Biochemist: The target is a bacterial Nudix hydrolase.

Target sequence: MKIITIDDELLDLVNEHDQIIGQEWRSVVHEQGLRNFRVVNAFLINQQSQLWIPRRTAHKKLFPSALDASMGGHVASGETYEQAFSRELMEELRIDATRNAYEKIGALNPHQHNTSGFMQVYVLRTNSVPQFNPDDFVEYYWLTPHEFLQRVEQGDSCKSDLPKIIRHLFI

Starting minibinder sequence: MKTLEERFEEGFRAALASLSPEQRARFEEHAEEIYELVRASPFYRRRLRFALASGDPDRLRRQYAQLFFRLAGSTPEERAEFIRQ

Computed backbone of the complex, before any changes:
Amino acid sequence: MKIITIDDELLDLVNEHDQIIGQEWRSVVHEQGLRNFRVVNAFLINQQSQLWIPRRTAHKKLFPSALDASMGGHVASGETYEQAFSRELMEELRIDATRNAYEKIGALNPHQHNTSGFMQVYVLRTNSVPQFNPDDFVEYYWLTPHEFLQRVEQGDSCKSDLPKIIRHLFI
Amino acid sequence: MKTLEERFEEGFRAALASLSPEQRARFEEHAEEIYELVRASPFYRRRLRFALASGDPDRLRRQYAQLFFRLAGSTPEERAEFIRQ
Repeated sequence: MKIITIDDELLDLVNEHDQIIGQEWRSVVHEQGLRNFRVVNAFLINQQSQLWIPRRTAHKKLFPSALDASMGGHVASGETYEQAFSRELMEELRIDATRNAYEKIGALNPHQHNTSGFMQVYVLRTNSVPQFNPDDFVEYYWLTPHEFLQRVEQGDSCKSDLPKIIRHLFI
Repeated sequence: MKTLEERFEEGFRAALASLSPEQRARFEEHAEEIYELVRASPFYRRRLRFALASGDPDRLRRQYAQLFFRLAGSTPEERAEFIRQ
């Protein structure tokens, strides 16, 4: 029996060097536990070097009530990382990337960093709280990287890749 | 002022114009199913709304092509061409 998933998209599959070698549906990628797909993550950072760290709602199927990056999403087949970053930034936070200062600060992958996929990470500088969807996030914090790590060490819940990103790119 | 559905239909026709005759014929065969998926899915509506607002015909074409590939299947060659765009 096929499970028909309304929300699906085609993802590029990559080799160890982040070179495209094929495509597969997002639903199949996750069902099979594949990690060789691309994602983006981003953090809003203010003038006090604090990251905008939201908390997911309790209704999320994955990582309910967990701390999250400011933005994250899959790179769709046919998109570059930067194109996916710009799209997700608008869709999730209603921020126009062309009107804001941002930069890529690094990349992580499953082979070297044990992340759930290949990722590029961006920072966008702003002091403003974004127009987030309350169906996605219940609250938020402005945390320095060290404050974030301390919170997690004290038992707060977060997405599994988030401490890896923070330790590798912000510390 | 046009409805969102009217803009989606216009985008569909524009995406068809960018395809080869063979792809267009297959794509049109599934047109009603594509519209039903768009009607049923806030996710696809957001993606198509973004593609329309971007003014980028390649984004629009790629979004409709993905719906077509989901419904009709695709060959490795078709998927490779898709990512080159």

Every structure and binding outcome we discuss is computed rather than measured.

The first design changes binder Phe43 to Asn and Tyr44 to Val, in helix 3. Phe43 rests against target Asp7 and Glu9, while Tyr44 hydrogen-bonds to the target backbone at Ile6 and Asp8. Is binding stronger or weaker?

Structural biologist: Far weaker, by prediction, with no reliable bound arrangement. The smaller side chains probably cannot hold that target loop, though neither can be blamed alone. We keep the starting design.

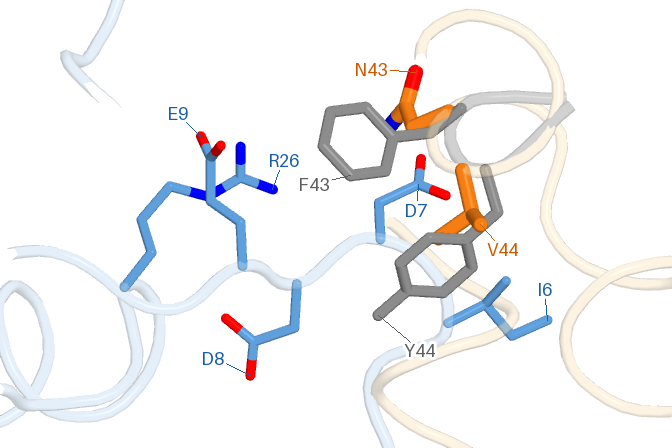
Phe43 to Asn and Tyr44 to Val on the starting pose near target Ile6 through Glu9, with old side chains gray, new ones orange and target residues blue. Only one of the repeated predictions is pictured each time, with dashes for its possible hydrogen bonds; the text goes by what most predictions agree on, which may be fewer bonds.

Biochemist: Suppose we change Arg7 to Glu and Arg59 to Tyr. Arg7 has no lasting target contact. Arg59, in helix 4, pairs with target Glu79 and bonds to the Gln83 backbone, but lies near target Arg87. What happens to binding?

Structural biologist: Predicted binding increases, and both substitutions carry forward. Tyr59 hydrogen-bonds to target Glu79 and lies against it and Gln83. Binder Phe50 gains contact with target Ser86, and binder Gln66 with the target's Ser77 backbone, although binder Arg70 loses its packing against target Ile6. Tyrosine plausibly relieves charge repulsion while keeping a polar contact, but Glu7 may contribute.

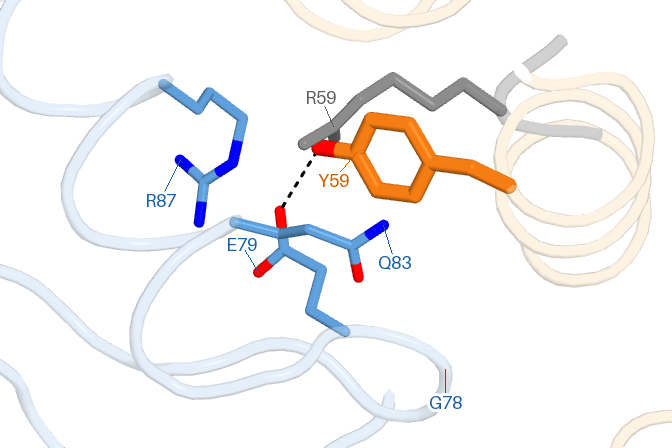
Arg59 to Tyr beside target Glu79, Gln83 and Arg87.

Biochemist: Next come binder Ala14 to Arg, Gln23 to Glu and Ala72 to Val, in helices 1, 2 and 4, all without steady target contacts. Is binding preserved, improved or reduced?

Structural biologist: Reduced in the model, so these are dropped. The new residues also stay off the target. Binder Arg79 gains a bond to the target's Gln23 backbone, which doesn't explain the decline.

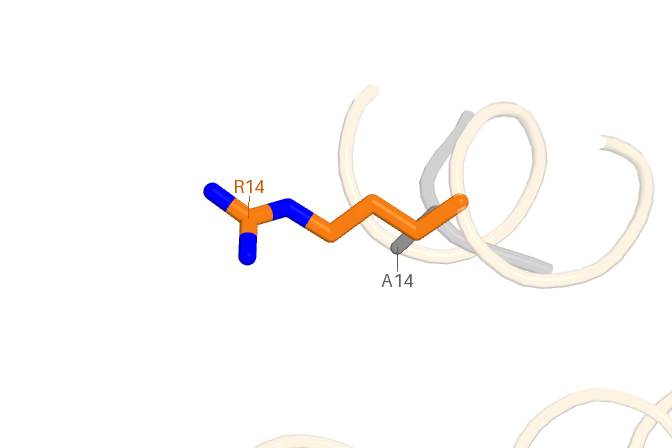
Ala14 to Arg, with no target residue close enough to show.

Biochemist: Take binder Gln23 to Glu again, now with Ser74 to Gly in a loop and Glu81 to Ala in helix 5. None engages the target. Stronger or weaker?

Structural biologist: Stronger, as computed, making this the best design so far and the basis for what follows. These positions still make no steady contact, but binder Arg46 now meets target Glu91, and binder Arg70 meets target Asp8. The effect seems indirect, and no single substitution can take the credit.

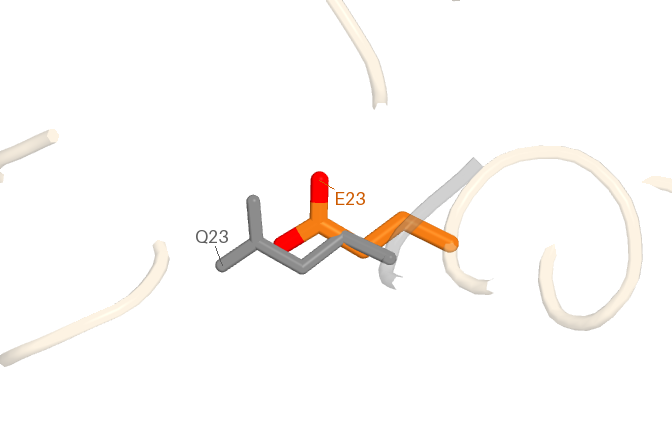
Binder Gln23 to Glu, with no target residue near enough to draw.

Biochemist: What happens with Arg47 to Gly, Arg79 to Glu and Arg84 to Ala? Arg47, in helix 3, forms salt bridges with target Glu9, Glu88 and Glu91. In helix 5, Arg79 contacts target Leu10 and Gln23, and Arg84 grazes target Asp12 and Ile20.

Structural biologist: Predicted binding drops sharply, and no convincing complex emerges. Removing positive charge from a binder facing such an acidic surface is a likely cause.

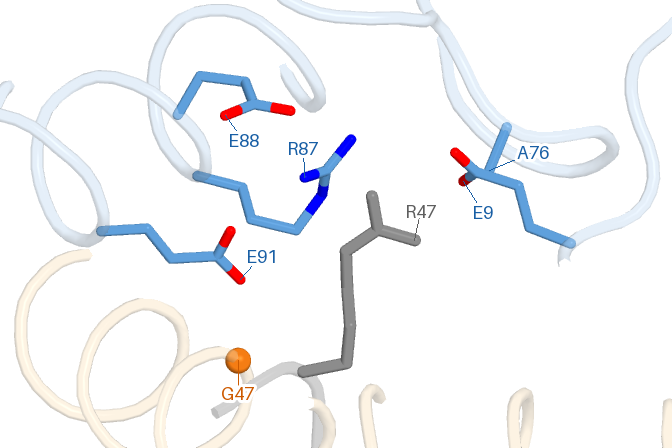
Arg47 to Gly on the earlier pose, near target Glu9, Glu88 and Glu91.

Biochemist: Is binding preserved, improved or reduced after Phe43 to Gly and Arg47 to Tyr? The originals touch the target's Asp7 loop and glutamate cluster, respectively.

Structural biologist: Greatly reduced in the prediction, with no dependable placement. Glycine offers no side chain for packing and tyrosine no positive charge, so both contacts probably suffer.

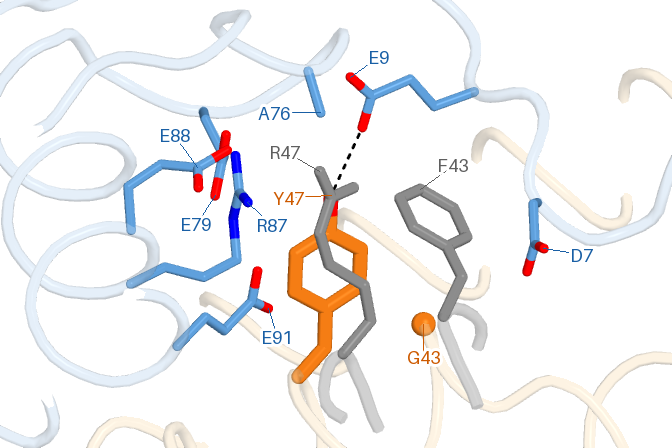
Phe43 to Gly and Arg47 to Tyr near target Asp7, Glu9, Glu88 and Glu91.

Biochemist: Consider Gln66 to Lys, Ile83 to Leu and Arg84 to Ala. Gln66, in helix 4, bonds to the target backbone at Leu10 and Ser77. Ile83 leans on target Ser77, and Arg84 is peripheral. Stronger or weaker?

Structural biologist: Much weaker, the model suggests, and the binder finds no clear position. Lysine cannot reproduce glutamine's amide geometry, which may matter against a backbone, but its effect isn't isolated.

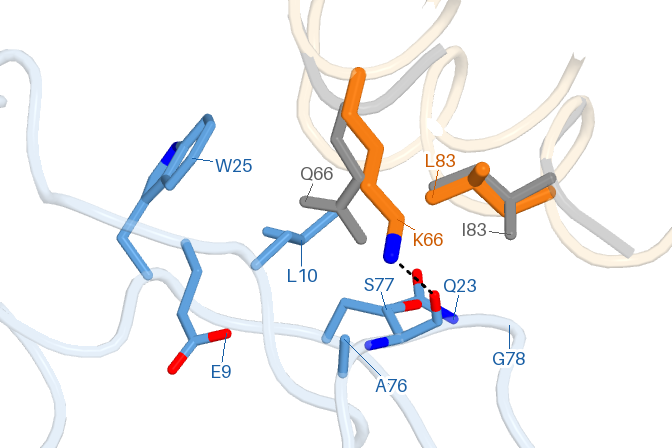
Gln66 to Lys and Ile83 to Leu near target Leu10 and Ser77.

Biochemist: What follows from Ala25 to Arg, Phe43 to Lys and Ala65 to Tyr? Only Phe43 has steady contacts, with target Asp7 and Glu9.

Structural biologist: Computed binding decreases. Lys43 forms a salt bridge with target Glu9 and bonds to the Asp7 backbone, but approaches target Arg26. Binder Arg46 loses target Glu91, and binder Arg79 its bond to target Gln23. Repulsion and the missing ring may outweigh the new salt bridge.

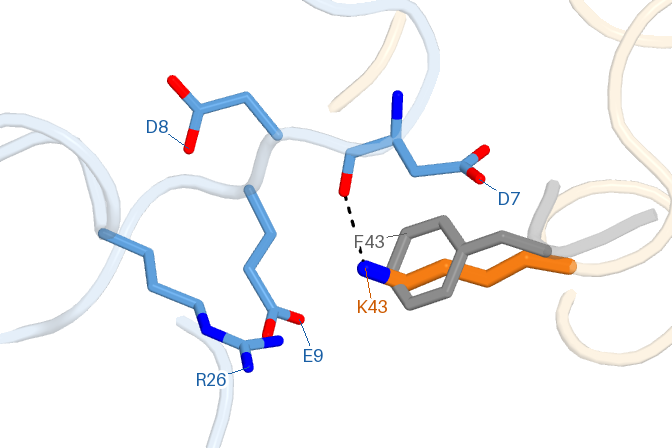
Phe43 to Lys beside target Asp7, Glu9 and Arg26.

Biochemist: Now Leu37 to Phe, Arg47 to Gly and Arg70 to Glu. Leu37 lacks steady contacts, and Arg47 bridges the target's glutamates. Arg70, in helix 4, bonds to the target's Ile6 backbone and lies against its Asp8 and Trp25. Preserved, improved or reduced?

Structural biologist: Predicted binding is severely reduced, with no trustworthy complex. Losing the salt bridges while placing an acid near target Asp8 could account for that.

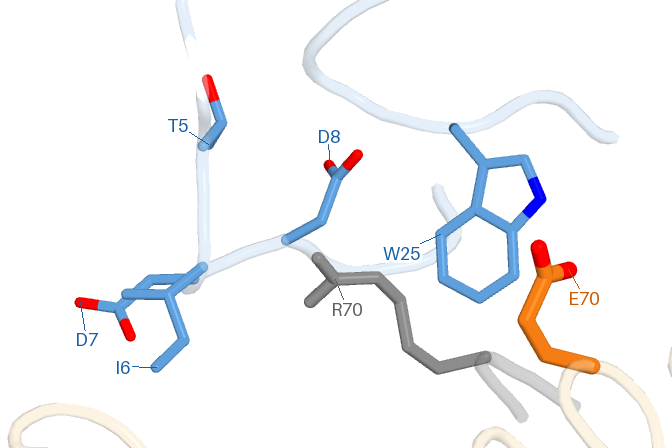
Arg70 to Glu on the earlier pose, near target Ile6, Asp8 and Trp25.

Biochemist: Is binding stronger or weaker with Phe43 to Lys, Tyr44 to Trp and Ala80 to Arg? The aromatics hold the target loop from Asp7 through Glu9, and Ala80 skims target Gln23.

Structural biologist: Weaker, as modelled. Lys43 touches target Asp7, again near target Arg26. Trp44 only brushes the loop, without tyrosine's backbone bond, and Arg80 stays marginal. Binder Arg46 loses target Glu91, and binder Arg47 its bridge to target Glu88. The original aromatics probably fit this loop better.

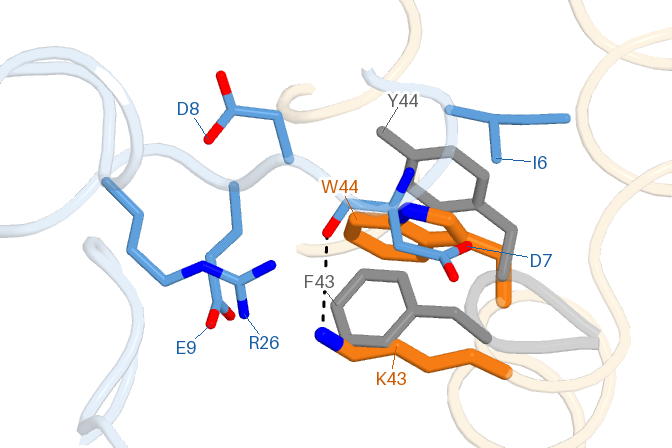
Phe43 to Lys and Tyr44 to Trp near target Asp7, Asp8 and Arg26.

Biochemist: Suppose we change Arg62 to Gln and Pro76 to Thr. Arg62, in helix 4, sits against target Gly78, while Pro76, in helix 5, hardly reaches target Gln23. What happens?

Structural biologist: Binding is predicted to decrease. Both replacements keep the same contacts, so those don't explain the loss.

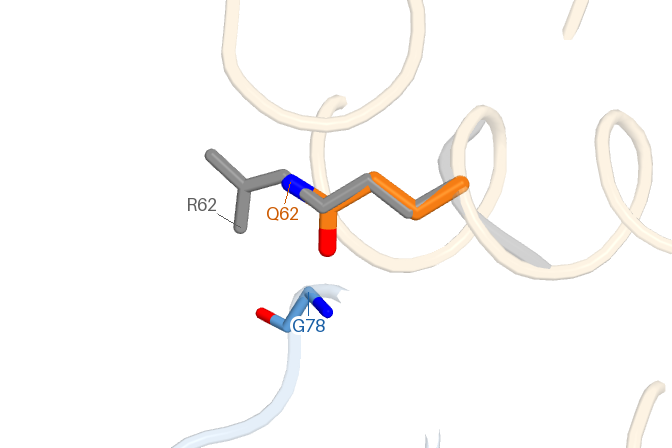
Arg62 to Gln beside target Gly78.

Biochemist: How about Arg47 to Glu, Asp56 to Ala and Ala80 to Leu? Arg47 faces the target's glutamates, and the others just graze target Gln83 and Gln23, respectively. Preserved, improved or reduced?

Structural biologist: Heavily reduced in the prediction, which gives no settled binding mode. Glu47 would put negative charge among acids, making repulsion the likeliest explanation.

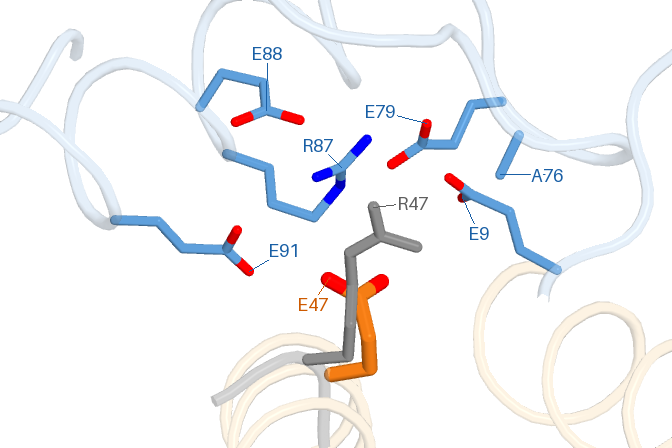
Arg47 to Glu on the earlier pose, near target Glu9, Glu88 and Glu91.

Biochemist: Take Arg47 to Trp with Phe50 to Glu. A helical turn from Arg47's salt bridges, Phe50 covers target Ser86, Arg87 and Met90. Stronger or weaker?

Structural biologist: Far weaker, as computed, without a credible docked structure. Tryptophan cannot supply arginine's charge, and glutamate probably suits the nonpolar surface of target Met90 poorly.

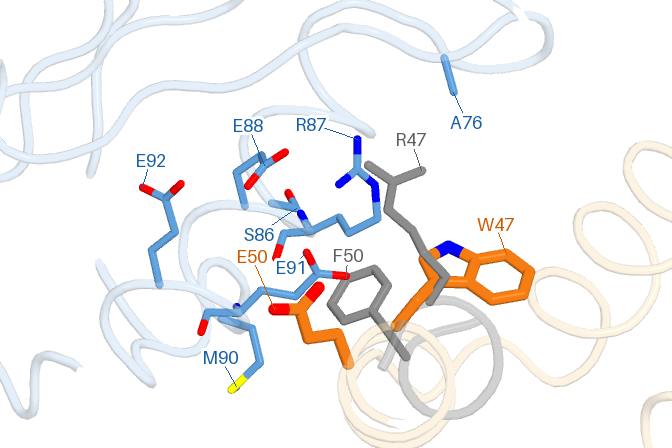
Arg47 to Trp and Phe50 to Glu on the earlier pose, near target Arg87, Glu88, Met90 and Glu91.

Biochemist: What happens with Phe43 to Ile and Arg70 to Glu? Both originals contact the target's acidic loop, and Arg70 also touches target Trp25.

Structural biologist: Predicted binding falls steeply, and the binder shifts. Ile43 retains only target Asp7, and Glu70 only target Trp25. Binder Ser41 and Tyr44 lose their hydrogen bonds to the loop, and binder Arg47 loses target Glu88. The added negative charge may push the binder away from that loop.

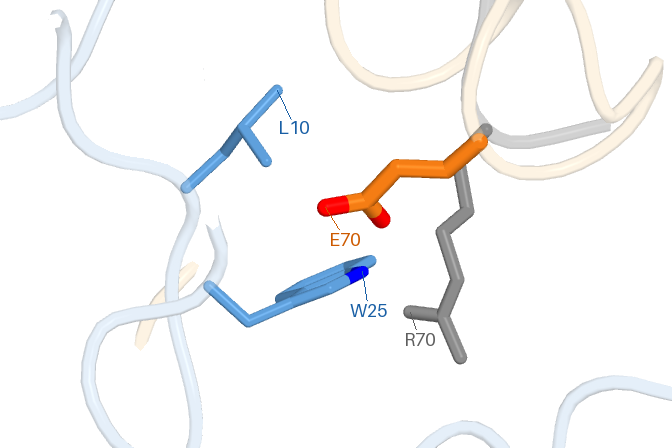
Arg70 to Glu near target Leu10 and Trp25, with the old binder laid onto the new pose.

Biochemist: Next are Phe69 to Val and Arg84 to Phe. Phe69, in helix 4, presses against target Trp25, while Arg84 brushes target Asp12 and Ile20. Preserved, improved or reduced?

Structural biologist: Greatly reduced in the model, leaving the binder's placement uncertain. Valine is probably too short to reach the tryptophan, though losing Arg84's charge may also count.

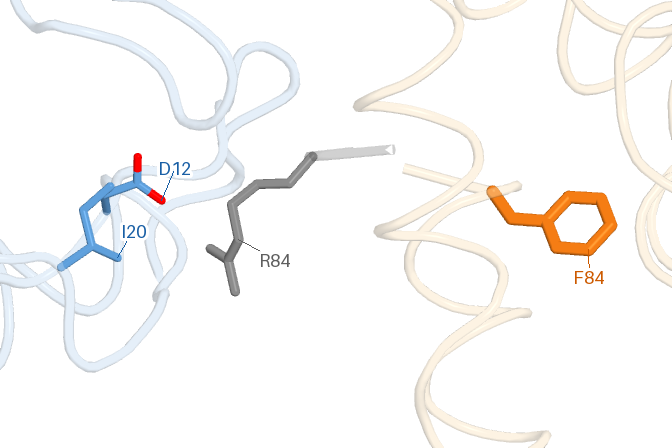
Arg84 to Phe on the earlier pose, near target Asp12 and Ile20.

Biochemist: Consider Ser41 to His, Arg47 to Gly and Tyr59 to Phe. Loop residue Ser41 hydrogen-bonds to target Asp7, Arg47 pairs with the target's glutamates, and Tyr59 bonds to target Glu79. Stronger or weaker?

Structural biologist: Much weaker by prediction, with no well-defined complex. The arginine's charge and both hydroxyls disappear together, presumably stripping away polar contacts across the site.

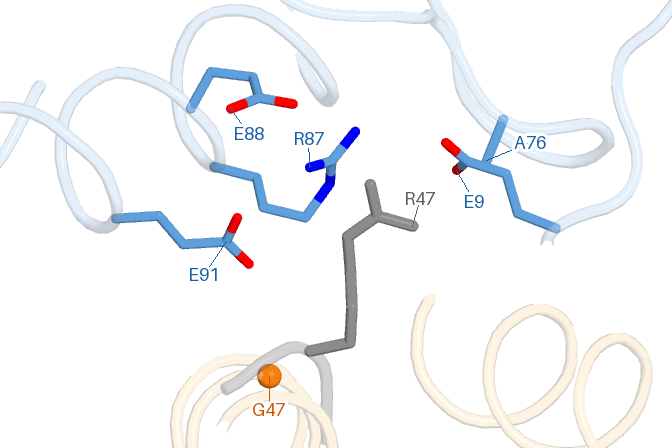
Arg47 to Gly on the earlier pose, facing target Glu9, Glu88 and Glu91.

Biochemist: Suppose we change Phe43 to Lys, Phe50 to Asn and Phe69 to Leu. Those rings meet the target's Asp7 loop, Met90 helix and Trp25, respectively. What happens?

Structural biologist: Modelled binding decreases greatly, and the binder sits differently. Lys43 pairs with target Asp7 but lies near target Arg26, Asn50 keeps only target Met90, and Leu69 has no lasting contact. The rings likely help seat the binder together.

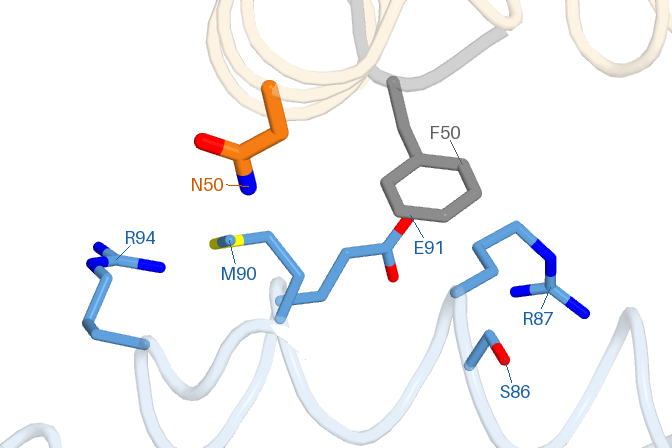
Phe50 to Asn near target Ser86, Arg87 and Met90.

Biochemist: Is binding preserved, improved or reduced with Ser41 to Arg, Gln66 to Phe and Phe69 to Arg? Ser41 bonds to target Asp7, Gln66 bonds to the target backbone, and Phe69 meets target Trp25.

Structural biologist: Sharply reduced, as predicted, with no reliable arrangement. Phenylalanine cannot make glutamine's hydrogen bonds, and the arginines may fit poorly where a small hydroxyl and a ring sit.

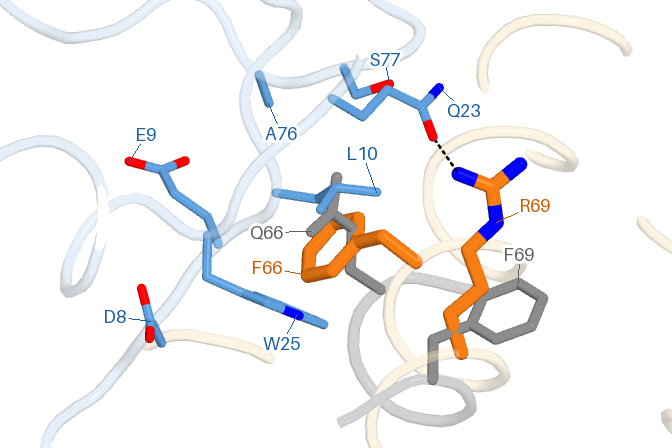
Gln66 to Phe and Phe69 to Arg near target Leu10, Trp25 and Ser77.

Biochemist: Which design is best overall?

Structural biologist: The one carrying Arg7 to Glu, Gln23 to Glu, Arg59 to Tyr, Ser74 to Gly and Glu81 to Ala. It is predicted to bind far better than the start, with a confidently modelled interface.

Its sequence: MKTLEEEFEEGFRAALASLSPEERARFEEHAEEIYELVRASPFYRRRLRFALASGDPDYLRRQYAQLFFRLAGGTPEERAAFIRQ

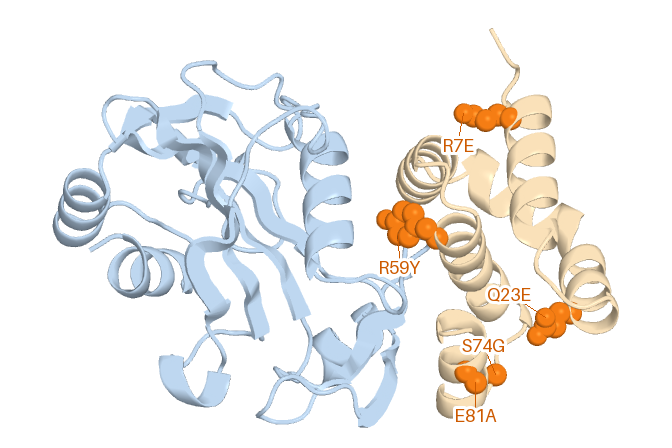
The final complex, with the target pale blue, the binder pale orange and side chains that differ from the start as orange spheres.

Biochemist: What does this target want from a binder?

Structural biologist: The predictions favor arginine at binder position 47, facing target Glu9, Glu88 and Glu91, and at 70, beside the acidic loop. They favor aromatic packing: binder Phe43 and Tyr44 on that loop, Phe50 on target Met90, and Phe69 on target Trp25. Neutral hydrogen-bonding side chains complete the binder's interface: Ser41 for target Asp7, Gln66 for the target backbone, and Tyr59 for target Glu79.

They disfavor acids at binder positions 47, 50 and 70, shrinking the aromatics, and positive charge at 43 or 59, where target arginines lie close. Every design replacing Arg47 fares far worse in the models. Because the substitutions come in groups, each position's preference remains an inference, and changes away from the interface can move predicted binding either way.